Client: The target is palmitoyl-protein thioesterase ABHD10, mitochondrial, from a Gammaproteobacteria bacterium: MTQHVIFSHGKDSEPWGRKILALADIARAAGCSVESVDYRGIDEVDRRLEKLLSVGRASASAPVLVGSSLGAWLSLAAAERLAARALFLMAPAVGLEPLLPPLPRLPAIDVCPTVIVHGWRDEIVPCDHALRFAAERRATLHVVDDDHRLHASTPQLQRWLAELLGSLS

The starting minibinder is: MPTKITLYYKETPENAVLVTLIYSDDGKKITVRIEDADGKEIPENDLSGLSDRERKIVLRILKFSKEVFEELNR

Consultant: Every structure and binding effect here is a computed, presumably reasonable guess, not a measurement.

Client: The first mutant has alanine in place of Lys10, which grazes target Gln156, and lysine in place of Ile57, which rests on target Trp120. Would you expect that to destabilise the complex?

Consultant: Yes, it is predicted to be destabilised, and no reliable binding arrangement emerges. A charge may suit the tryptophan's surroundings poorly, but the swaps cannot be judged separately. The starting design remains the baseline.

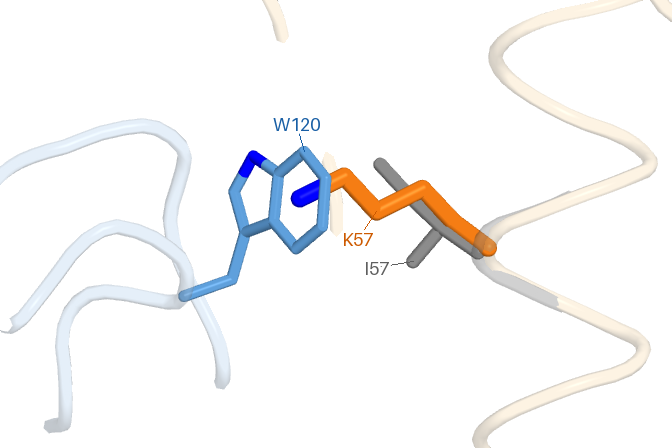
Lysine (orange) in place of Ile57 (gray), overlaid on the earlier pose, with target Trp120 in blue. These views use one predicted model apiece and draw its polar contacts as dashes; the text counts only contacts that most of the models share.

Client: Binder Arg60, on the helix, forms a salt bridge with target Asp128. What is the binding consequence of glutamate in place of Arg60?

Consultant: None, by prediction. Glu60 finds no lasting partner and the binder shifts. Its Thr3 gains contact with target Ala134, and its Lys4 pairs backbones with target Leu141, perhaps offsetting the lost bridge. The baseline stands.

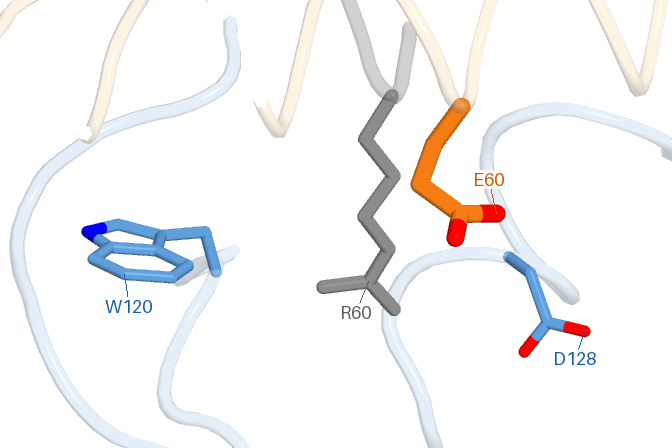
Glutamate in place of Arg60, with target Trp120 and Asp128.

Client: Binder Glu71 makes a salt bridge to target Arg132. Does glycine in place of Glu71 improve or worsen binding?

Consultant: Neither; the prediction looks neutral, so the swap is dropped. The bridge disappears and the binder shifts, its first strand gaining backbone hydrogen bonds to target Leu141 and Val143. This charge pair also seems dispensable.

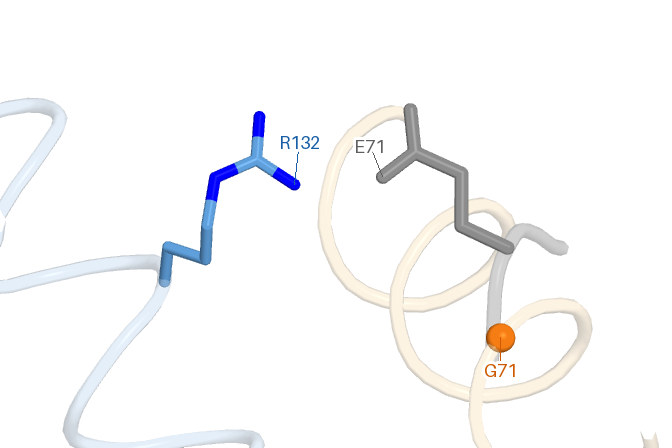
Glycine in place of Glu71, with target Arg132.

Client: Which direction does binding move with threonine in place of Ile57 and serine in place of Glu71? The originals touch target Trp120 and Arg132, respectively.

Consultant: Nowhere; predicted binding stays flat, and neither swap is kept. Thr57 lies against target Leu131, while Ser71 has no stable contact. Added strand contacts with target Leu141 and Val143 may cover the losses.

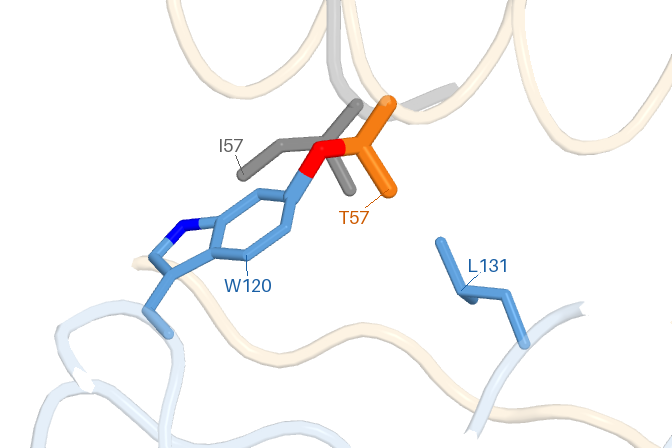
Threonine in place of Ile57, with the old binder overlaid on the new pose, and target Trp120 and Leu131.

Client: Binder Arg53 bridges to target Asp145 but sits near the like-charged target Arg121, and binder Ile61 just brushes target Leu131. Should I prioritize methionine in place of Arg53 with valine in place of Ile61?

Consultant: No particular reason; computed binding is unchanged, as is the baseline. Met53 settles against target Trp120, and Val61 makes no consistent contact. New packing and less repulsion may balance the missing bridge.

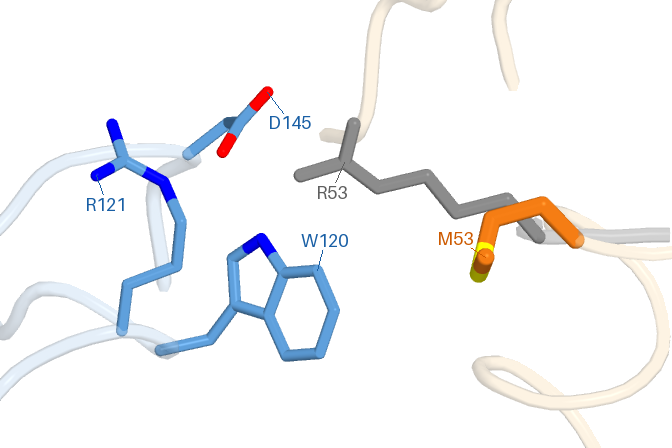
Methionine in place of Arg53, with target Trp120, Arg121 and Asp145.

Client: Tyr8, on the binder's first strand, leans on target Trp160. Would phenylalanine in place of Tyr8 destabilise the complex?

Consultant: No, modelled stability stays about the same. The ring still meets target Trp160, suggesting that the hydroxyl matters little. Extra backbone bonds to target Leu141 and Val143 bring no clear benefit, and the swap is left behind.

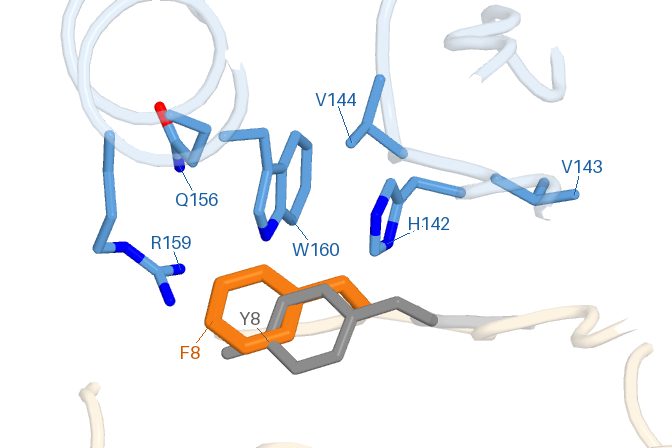
Phenylalanine in place of Tyr8, with target residues including His142, Val143 and Trp160.

Client: Next come glycine in place of Met1 and phenylalanine in place of Ile61. The originals only skim target Arg138 and Leu131, respectively. The predicted consequence?

Consultant: Improvement, and this mutant becomes the baseline. Gly1 still hardly reaches target Arg138, whereas Phe61 presses against target Trp120 and Val143. The binder shifts, gaining strand contacts with target Leu141 and His142 and losing the bridge from its Arg53 to target Asp145. The ring plausibly fills a hydrophobic space, though neither swap is tested alone.

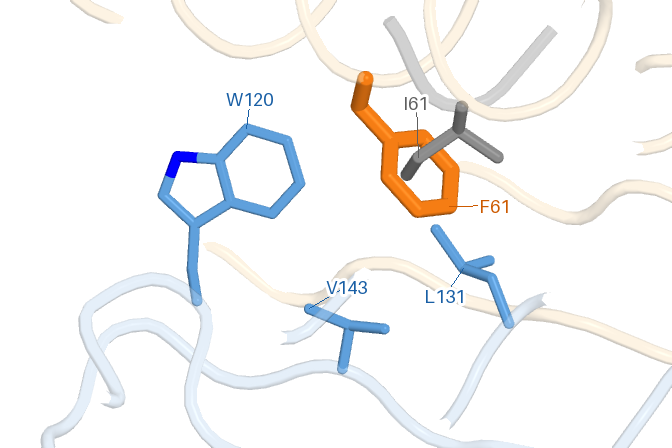
Phenylalanine in place of Ile61, with target Trp120, Leu131 and Val143.

Client: Leu7, on the binder's first strand, now rests against target Val143. Can you tell me whether isoleucine in place of Leu7 improves or worsens binding?

Consultant: It is predicted to worsen it, so the swap is discarded. Ile7 still touches target Val143, but binder Val68 loses target Leu131. Branching next to the backbone may disturb how strand and helix sit together.

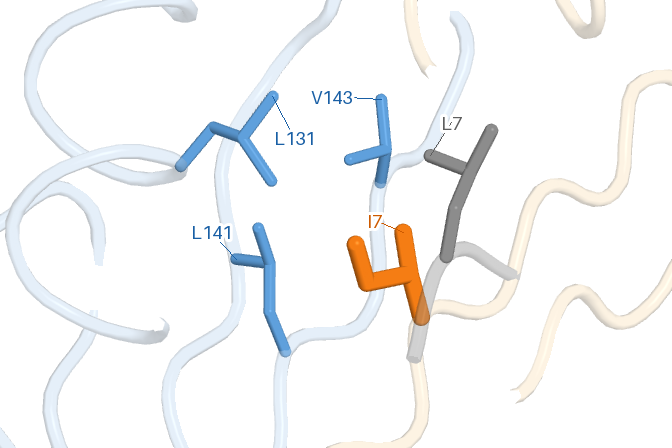
Isoleucine in place of Leu7, with the old binder overlaid on the new pose, and target Leu131, Leu141 and Val143.

Client: In this baseline, binder Arg60 lies against target Trp120. Which way does binding move with isoleucine in place of Arg60?

Consultant: It is expected to stay flat, and the baseline holds. Ile60 meets the same tryptophan, so that contact probably has little need of a charge.

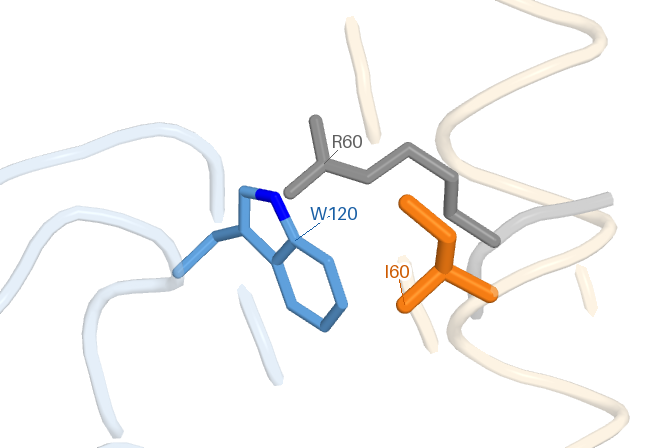
Isoleucine in place of Arg60, with target Trp120.

Client: Leu72, near the end of the binder's helix, contacts target Ala135 and Glu136. Should I prioritize arginine in place of Leu72?

Consultant: No particular reason; predicted binding is unchanged, so leucine stays. Arg72 touches target Ala135 and hydrogen-bonds to its backbone, but also approaches target Arg138. Repulsion may cancel the new bond's benefit.

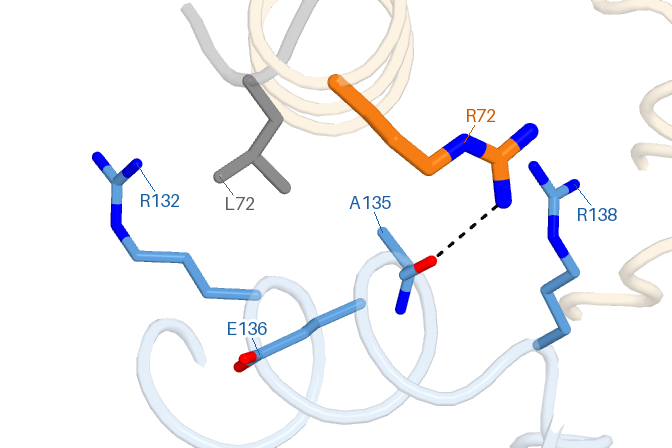
Arginine in place of Leu72, with target Arg132, Ala135, Glu136 and Arg138.

Client: Binder Tyr9 touches target Asp145, and binder Phe61 touches target Trp120 and Val143. Would serine in place of Tyr9, with asparagine in place of Phe61, destabilise the complex?

Consultant: Yes, the predicted destabilisation is large, and neither swap is kept. The mutant cannot be placed on the target with any certainty. Trading two rings for small polar groups probably removes important packing, although either swap could dominate.

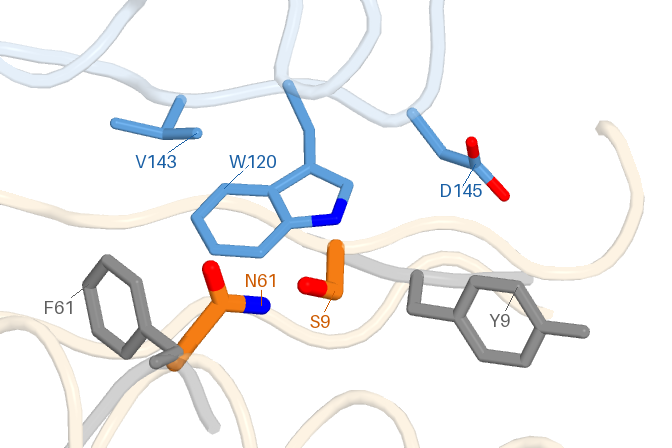
Asparagine in place of Phe61 and serine in place of Tyr9, with target Trp120, Val143 and Asp145.

Client: Back to binder Leu7, which touches target Val143. Give me a verdict on the predicted effect of phenylalanine in place of Leu7.

Consultant: Improvement, and the swap joins the baseline. Phe7 keeps target Val143 and also reaches target Trp120. Binder Phe64 gains target Trp120 and Cys127, and binder Thr3 gains target Ala135. Phenylalanine likely supplies extra hydrophobic reach without isoleucine's branching beside the backbone.

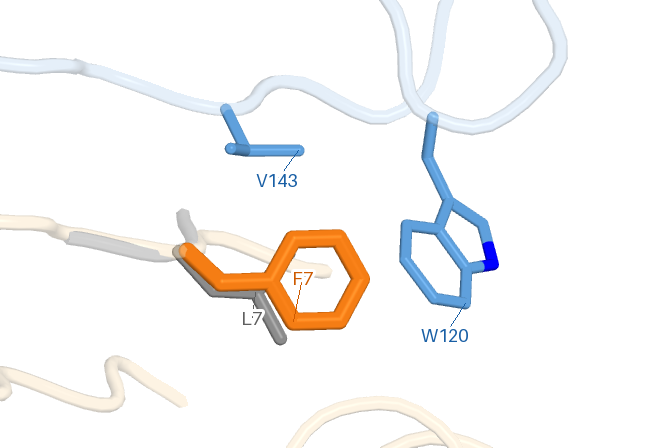
Phenylalanine in place of Leu7, with target Trp120 and Val143.

Client: Binder Phe61 sits against target Trp120 and Val143. Does tyrosine in place of Phe61 improve or worsen binding?

Consultant: It worsens modelled binding, so phenylalanine stays. Tyr61 keeps both partners, and the binder even adds contacts with target Gln156, Arg138 and Arg132, so the contacts don't explain the decline. One possibility is the cost of burying a hydroxyl among hydrophobic groups.

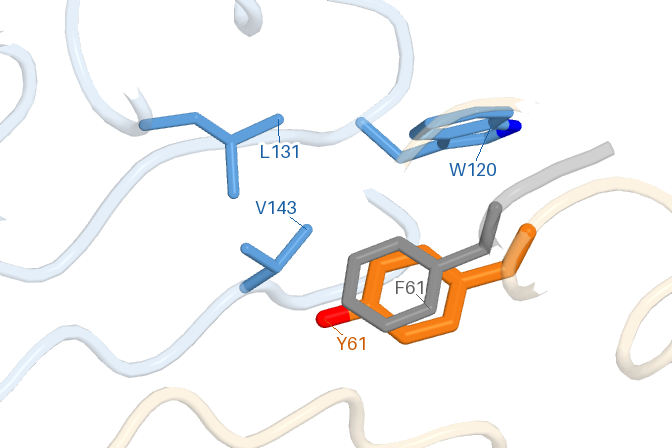
Tyrosine in place of Phe61, with target Trp120, Leu131 and Val143.

Client: Phe64, on the binder's helix, touches target Trp120, Cys127, Asp128 and Leu131. Which direction does binding move with leucine in place of Phe64?

Consultant: Sharply upward in the prediction, making this the baseline. Leu64 keeps those partners except target Cys127, while binder Thr3 now nestles against target Ala134 and hydrogen-bonds to its backbone. The smaller side chain may let the binder seat more comfortably, though the contacts hardly account for so large a gain.

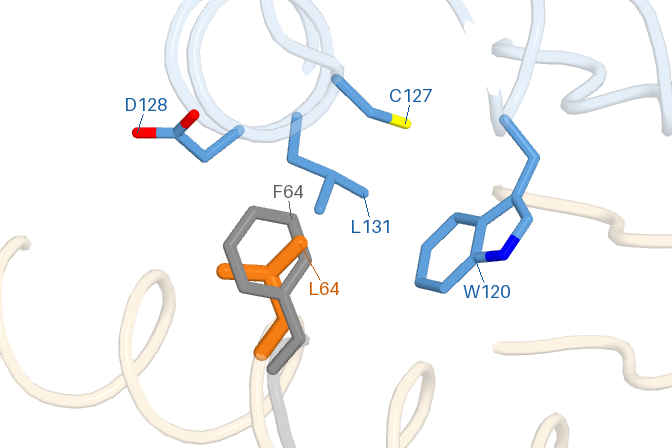
Leucine in place of Phe64, with target Trp120, Cys127, Asp128 and Leu131.

Client: Binder Phe7 contacts target Trp120 and Val143, and binder Arg60 shares that tryptophan. Should I prioritize glutamine in place of Phe7 with histidine in place of Arg60?

Consultant: No, deprioritize it; predicted binding falls steeply, and the baseline stands. His60 retains target Trp120. Gln7 instead meets target His142 and pairs backbones with target Leu141 and Val143. The binder shifts, its Arg53 regaining target Asp145 near the repelling target Arg121, and its Thr3 losing target Ala134 and Ala135. Since other swaps at position 60 look neutral, the lost ring is the likelier cause, though it is not isolated.

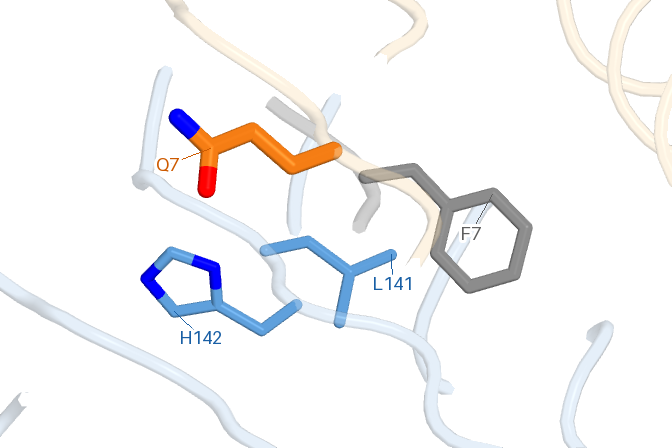
Glutamine in place of Phe7, with the old binder overlaid on the new pose, and target Leu141 and His142.

Client: Which design is best overall?

Consultant: It carries glycine in place of Met1, phenylalanine in place of both Leu7 and Ile61, and leucine in place of Phe64. It has a confidently modelled interface and far better predicted binding than the start: GPTKITFYYKETPENAVLVTLIYSDDGKKITVRIEDADGKEIPENDLSGLSDRERKIVLRFLKLSKEVFEELNR

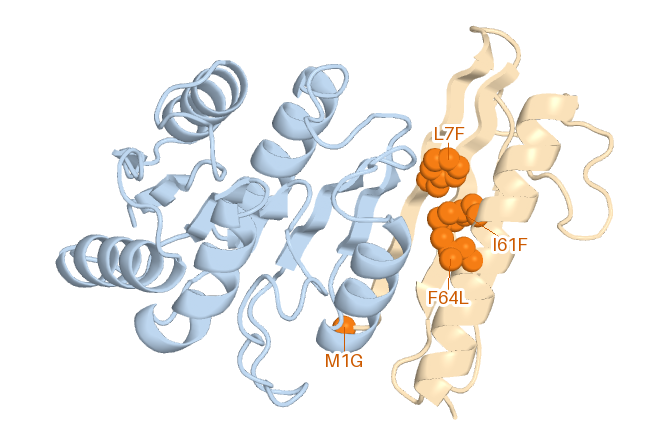
The final complex, with the target pale blue, the binder pale orange and the changed side chains as orange spheres.

Client: What does this target want from a binder?

Consultant: The predictions favor a paired strand beside a hydrophobic cluster. Binder Lys4 and Thr6 make backbone bonds along target Ala139, Leu141 and Val143, while binder Thr3 holds target Ala134 and Ala135. Binder positions 7, 61 and 64 gather around target Trp120, with phenylalanine favored at the first two and the smaller leucine at the third. Binder Ile5 and Val68 extend the packing over target Leu131.

The predictions argue against isoleucine at binder position 7 and tyrosine at 61. Smaller polar residues at either also look risky, although that evidence comes from paired swaps. Changing charges at binder positions 53, 60, 71 and 72 appears to offer little, so hydrophobic fit deserves attention first.